User: What surface of carbonic anhydrase does this 68-residue minibinder cover?

Target: MEKKQLQHQNETFLKEMREQDPHFFEKLKEGQQPEMFVLACSDSRVSPSVITNMPLGKMFIHRNIANQVNVADESFTASLYYALKHLKVADILILGHTSCGGVRAAAEGNTEDALAPWLASVRESLGGAACEGLGEAASIKNVKTQMERLEKHPVYQQYGQGVSIVGAVFHVESGEIEWMN

Starting binder: NTVHERISEENDRLADTMARQFPEVAQAAKDKGMSDEEEHRLFVKVYREAFADYRSRVAEIYEEAAQQ

A model of the two together, with the target as the first chain:
């Protein structure tokens, strides 16, 4: 994708936003007050603001392969701290999706590629060897495990009082969101 | 123990250390009337120290595995 095409698409976006609200970016410049912290998969089909039709400024987003909560992930931990302590979000959304390559590879037991250590962590989220045969239910199991891990995360335990943990799976085949709670 | 199992044990150790220490950071900030910036610096210090130990142990695990 060429730089000129990206610039053209951005200009189209700006025109449409300004037609809807000529002061939108002036308001956005004043700061962010997101209502929600979102952990989603890095998969190109699952952009949280896009699939929920949420405007800029409403979601503070962290993404990784297979939407994993890991205490040893410094980037996730810093994002969670910022969302809870500084932004004071009301909710945390863990957003998985169907046809997740990382979940599928972990469920099938593939351990021979460059992602093997990460996929081992994903496989543990699915229940280890017991996850073989889950098919698309693995995406649901994964989200539920990440909700449990988040609930036990030391940053959430310290700063997350009163902050709800919400789980969801985006169905790439239909565009629908299935809520876990 | 496999490499994966040893890493998992180190993840648990890191989580336990943070769970013990973060309430102490919050209490110290309250007791001393710390600003948000002061509390943040203390949180970062505590987190960095725990994570430095974790990284050192994980590196040793991988080095031992590579010698086999």
């Amino acid at each position: 994708m060429e730089k000129k095409q990206l610039q053209h698409q951005n200009e189209t976006f700006l025109k449409e936003m300004r037609e809807q609200d000529p002061h939108f970016f002036e308001k956005l410049k004043e700061g962010q007050q997101p209502e929600m912290f979102v952990l989603a998969c890095s998969d190109s089909r699952v952009s949280p603001s896009v699939i929920t039709n949420m405007p800029l400024g409403k979601m503070f987003i962290h993404r990784n392969i297979a939407n994993q909560v890991n205490v040893a992930d410094e980037s996730f931990t810093a994002s969670l701290y910022y969302a809870l302590k500084h932004l004071k979000v009301a909710d945390i959304l863990i957003l998985g999706h169907t046809s997740c390559g990382g979940v599928r590879a972990a469920a099938e037991g593939n351990t021979e590629d460059a992602l093997a250590p990460w996929l081992a962590s994903v496989r543990e989220s699915l229940g280890g060897a017991a996850c073989e045969g889950l098919g698309e239910a693995a995406s649901i199991k994964n989200v539920k495990t990440q909700m449990e891990r988040l609930e036990k995360h030391p940053v959430y335990q310290q700063y997350g009082q009163g902050v709800s943990i919400v789980g969801a799976v985006f169905h790439v085949e239909s565009g629908e969101i299935e809520w876990m709670n | 123990n496999t490499v994966h199992e040893r890493i998992s044990e180190e993840n648990d150790r890191l989580a336990d250390t943070m769970a013990r220490q973060f309430p102490e950071v919050a209490q110290a900030a309250k007791d001393k009337g710390m600003s948000d910036e002061e509390e943040h610096r203390l949180f970062v210090k505590v987190y960095r120290e725990a994570f430095a130990d974790y990284r050192s142990r994980v590196a040793e695990i991988y080095e031992e595995a590579a010698q086999q």

Model: It covers a mostly helical patch and an adjoining loop. Binder helix 1 lies against the target's loop residues V71 and A72, plus A120 and P154. Helix 2 meets target A72, E74, T77, Y81, K85, V155 and Y159. All structures and binding changes here are computed, not measured in the lab.

User: Is binder substitution F22H predicted to engage the target more strongly?

Model: No, less strongly. F22, in helix 1, rests against target P154, whereas the histidine variant has no reliable placement. A more polar ring probably suits that proline's nonpolar surface less well.

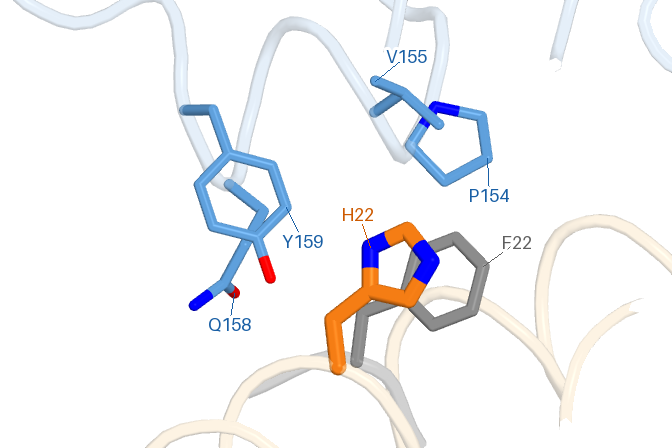
F22H, with the old side chain gray, the new one orange, and target P154, V155, Q158 and Y159 blue. Dashes in these pictures mark polar contacts in a single prediction; the description keeps to bonds found in a majority of the models.

User: Is tighter or looser binding expected after F43R?

Model: Looser. F43, in helix 2, nestles against target Y81, V155 and Y159. With arginine the binder's position is uncertain, plausibly because a charge fits poorly into this hydrophobic patch.

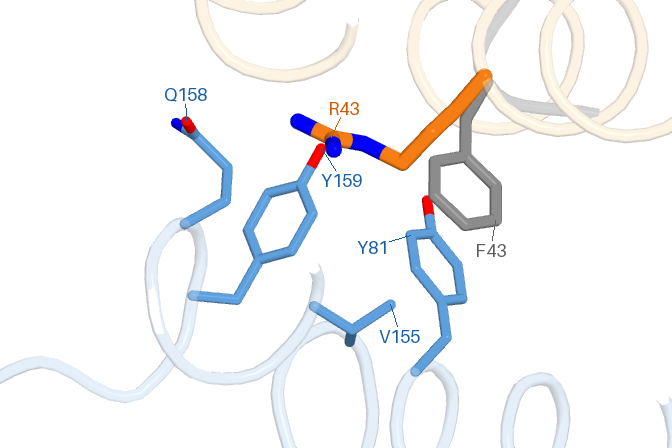
F43R laid onto the earlier design's pose, with target Y81, V155, Q158 and Y159.

User: Which direction does predicted affinity move with A15S?

Model: Nowhere much, so the starting binder remains the working design. Alanine and serine both touch target V71 from helix 1, and the hydroxyl brings no evident benefit.

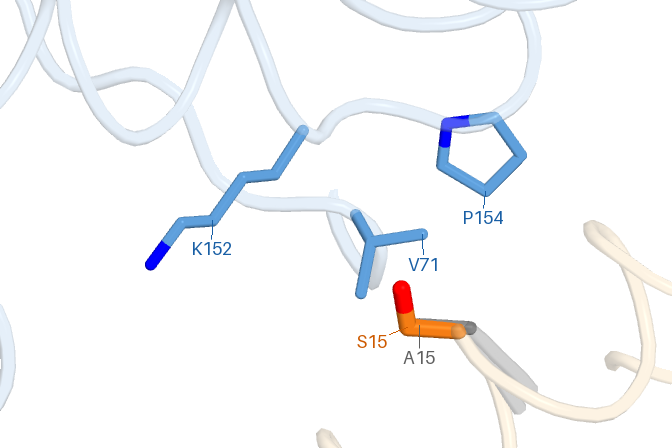
A15S beside target V71, K152 and P154.

User: Will F51L let the binder engage more strongly?

Model: Yes, far more strongly in the prediction, and it joins the working design. Leucine, in helix 2, meets target A72 and E74 as phenylalanine does, while binder Y47 gains a hydrogen bond to target T77. The smaller side chain may let the helix settle better.

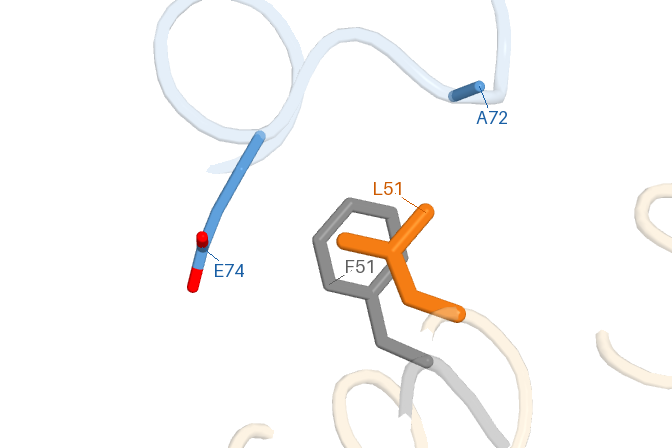
F51L beside target A72 and E74.

User: Tighter or looser modelled binding after L14W?

Model: Far looser. L14, in helix 1, fits against target V71 and A72, and the tryptophan variant finds no dependable binding arrangement. Its double ring may be too bulky beside this loop.

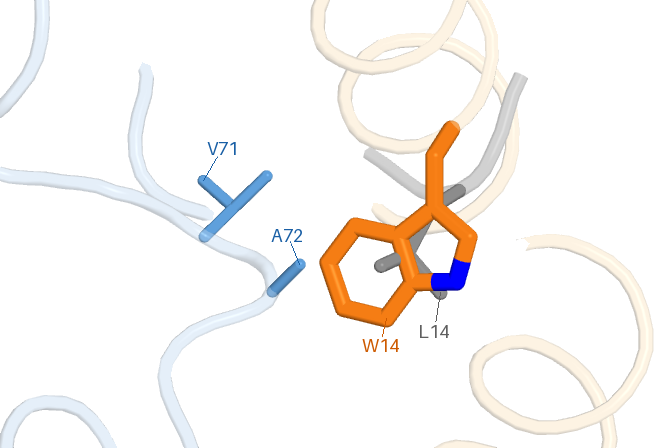
L14W beside target V71 and A72.

User: Which way does computed affinity move with V44F?

Model: Upward, so the substitution is kept. Valine, in helix 2, makes no consistent target contact, but phenylalanine reaches target A78 and Y81, apparently covering nonpolar surface beyond valine's reach. Binder F22 also gains contact with target Q158.

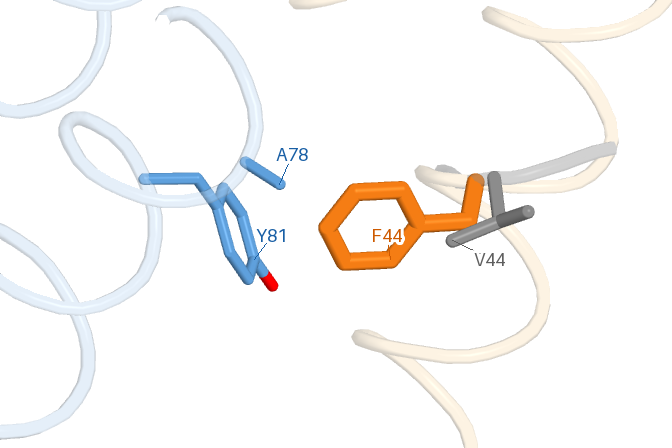
V44F beside target A78 and Y81.

User: Is A15L expected to make the binder engage more strongly?

Model: No, less strongly. Alanine sits against target V71, while leucine only grazes V71, K152 and P154, and binder H4 loses target A120. The extra bulk may disturb how helix 1 lies.

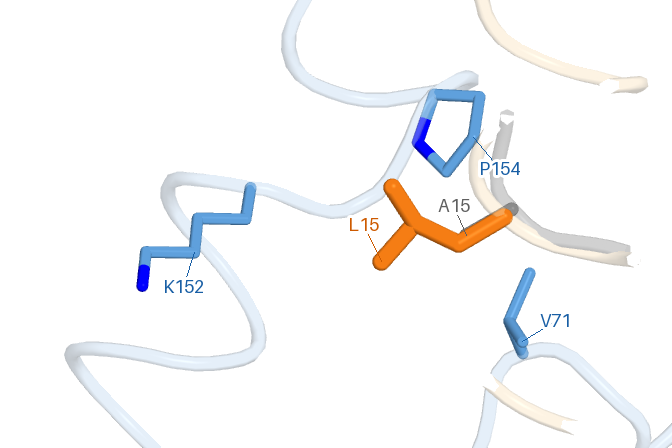
A15L beside target V71, K152 and P154.

User: Tighter or looser predicted binding after F22S?

Model: Much looser. Phenylalanine now covers target P154, V155 and Q158, whereas serine holds no lasting contact, probably being too small and polar. The binder shifts, and its losses include the salt bridge from its E39 to target K85 and the contact of its F43 with target Y81. New contacts, such as a hydrogen bond from binder H40 to target Y159, do not compensate.

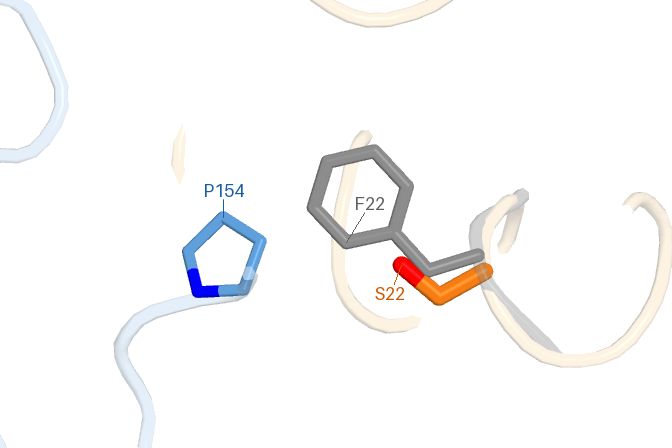
F22S near target P154, with the old binder laid onto the new pose.

User: Where does modelled affinity go in a trial combining L14Y and H40V?

Model: Sharply downward. L14 touches target V71 and A72, and H40, in helix 2, leans on and hydrogen-bonds to target Y81. The variant cannot be placed with confidence. An aromatic at position 14 echoes L14W, but this trial cannot separate the two substitutions.

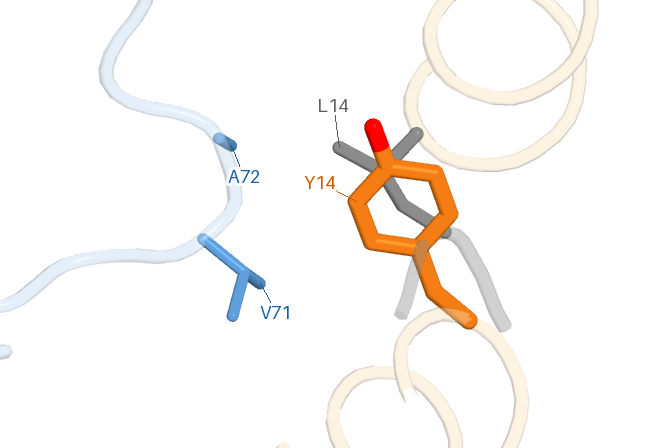
L14Y beside target V71 and A72.

User: With F44 now in the working design, will L14W strengthen engagement?

Model: No, predicted binding is again far weaker. Leucine's fit against target V71 and A72 gives way to an uncertain placement, so binder F44 does not appear to offset the bulky ring.

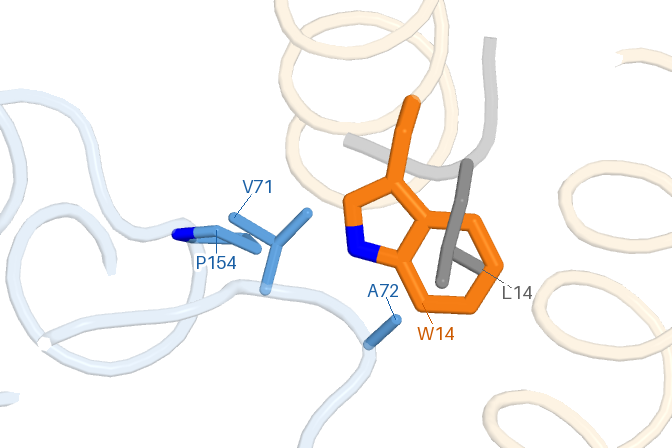
L14W beside target V71, A72 and P154.

User: Is binding computed to be tighter or looser after A19I with F43L?

Model: Looser. In helix 1, A19 only brushes target P154, while isoleucine contacts P154 and Q157. Leucine at 43 keeps target Y159 but gives up Y81 and V155. Binder F44 gains target T77, and binder P23 loses target Q158. Losing the aromatic ring may outweigh the gains, though neither substitution is tested alone.

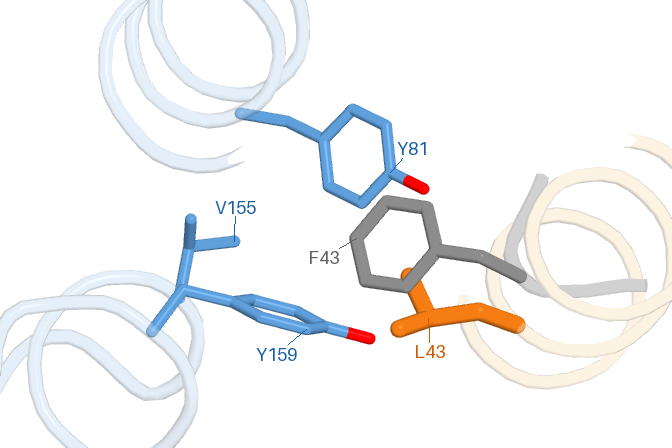
F43L beside target Y81, V155 and Y159.

User: Which direction does expected affinity take with H40W?

Model: It stays about level, and the working design keeps histidine. Tryptophan lies against target A78 and Y81 but lacks histidine's hydrogen bond to Y81. Target E74 gains contact with binder R48 while losing binder L51 and a salt bridge with binder R55. These changes may roughly cancel.

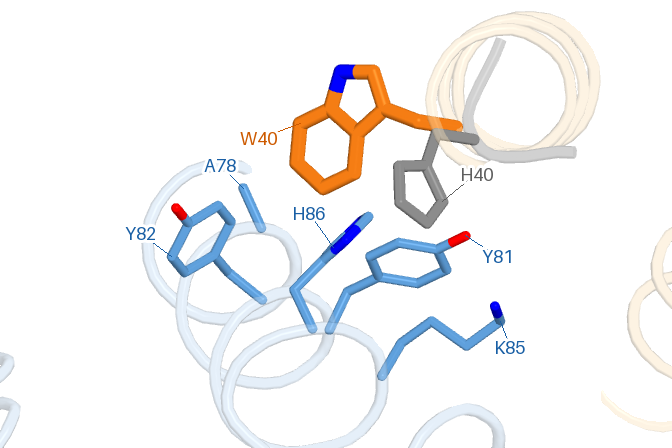
H40W beside target A78, Y81, Y82, K85 and H86.

User: Will F22Y with Y47F let the binder engage more strongly?

Model: No, less strongly, by prediction. Tyrosine at 22 retains target P154, V155 and Q158, and binder H4 gains target E124. Phenylalanine at 47, in helix 2, still touches target E74 and T77, but cannot make tyrosine's hydrogen bonds to T77 and the V71 backbone. That missing hydroxyl is a plausible cause, although F22Y could contribute.

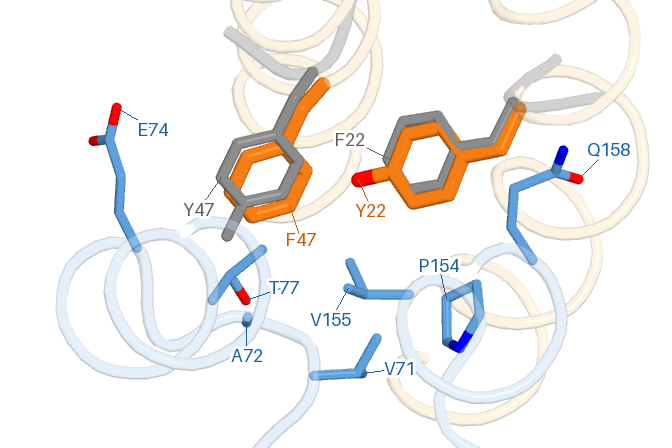
Y47F and F22Y with target V71, A72, E74, T77, P154, V155 and Q158.

User: Tighter or looser modelled binding after A15G?

Model: Neither, really, so alanine stays. Its contact with target V71 fades to glycine's light touch on V71 and P154, while binder Y62 gains target P117. The methyl group seems to contribute little.

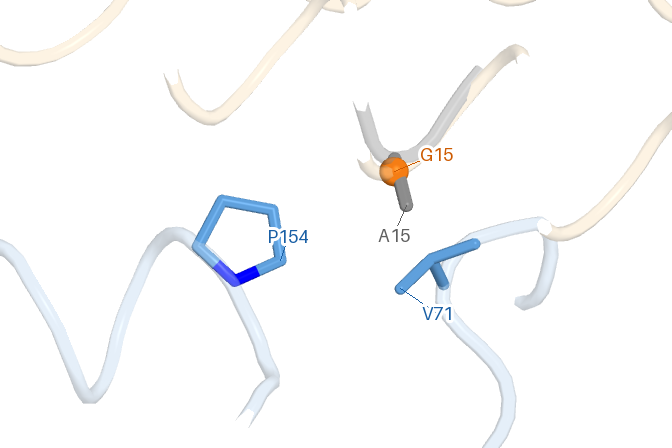
A15G beside target V71 and P154.

User: Which way does predicted affinity move with M18F?

Model: Steeply downward. Both residues meet target V71 and P154 from helix 1, but binder A15 loses V71, and binder F22 and P23 lose target Q158. Binder Y47 does gain a hydrogen bond to the backbone of target E74. A rigid ring may displace neighbours that flexible methionine accommodates.

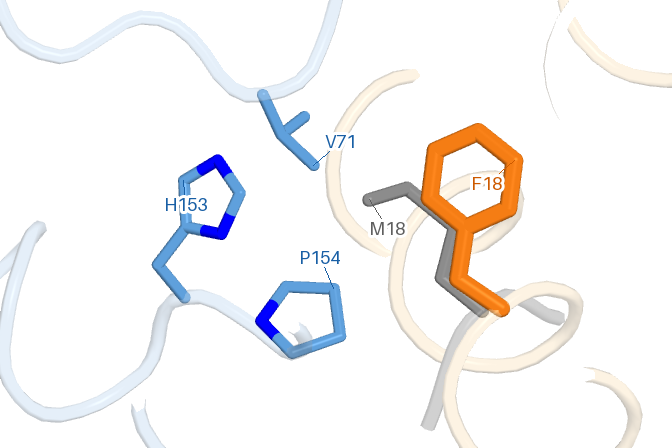
M18F beside target V71, H153 and P154.

User: Are F22L and H40T together expected to make the binder engage more strongly?

Model: Yes, more strongly, and both enter the working design. Leucine preserves the contacts with target P154, V155 and Q158. Threonine keeps histidine's packing and hydrogen bond with target Y81 and adds a hydrogen bond to target H86. Binder H4 gains target E124, while binder A15 and F43 lose target V71 and Y159, respectively. The added hydrogen bond may help, but neither substitution can be credited alone.

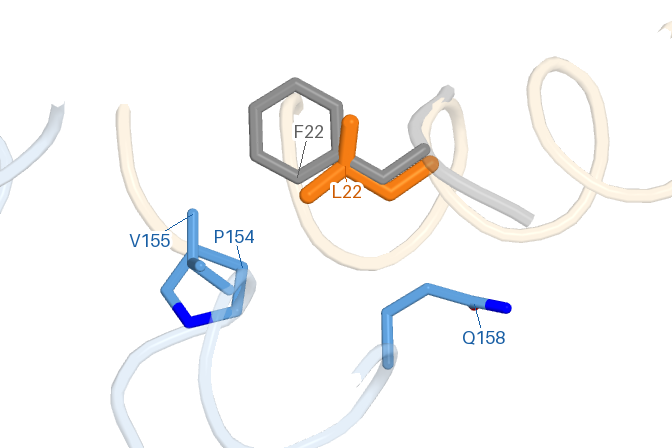
F22L beside target P154, V155 and Q158.

User: Which design comes out best overall?

Model: The one carrying F22L, H40T, V44F and F51L, predicted to bind far better than the starting binder: NTVHERISEENDRLADTMARQLPEVAQAAKDKGMSDEEETRLFFKVYREALADYRSRVAEIYEEAAQQ

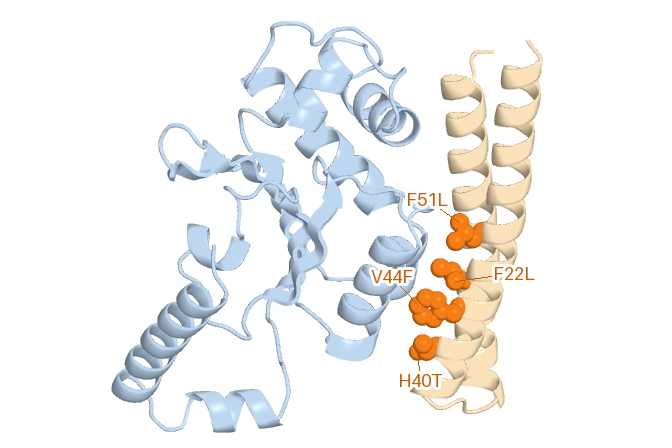
The final complex, with the target pale blue, the binder pale orange, and the side chains changed by F22L, H40T, V44F and F51L as orange spheres.

User: What does this target want from a binder?

Model: The predictions favor nonpolar side chains of well-matched size, supported by hydrogen bonds. On binder helix 1, that means leucine at 14 against target V71 and A72, flexible methionine at 18 against target P154, and a small residue at 15. Position 22 suits a hydrophobic side chain over target P154, V155 and Q158, either phenylalanine or, alongside binder T40, leucine.

On helix 2, they favor phenylalanines at 43 and 44 for target A78, Y81 and V155, and leucine over phenylalanine at 51, the largest predicted gain. Tyrosine at 47 and threonine at 40 supply hydrogen bonds, though the evidence for each comes from paired substitutions. Binder D36 and E39 form salt bridges with target K85, and binder R48 and R55 with target E74, but no trial substitutes them.

The predictions argue against bulky aromatics at binder positions 14 and 18, leucine at 15, histidine or serine at 22, and arginine at 43.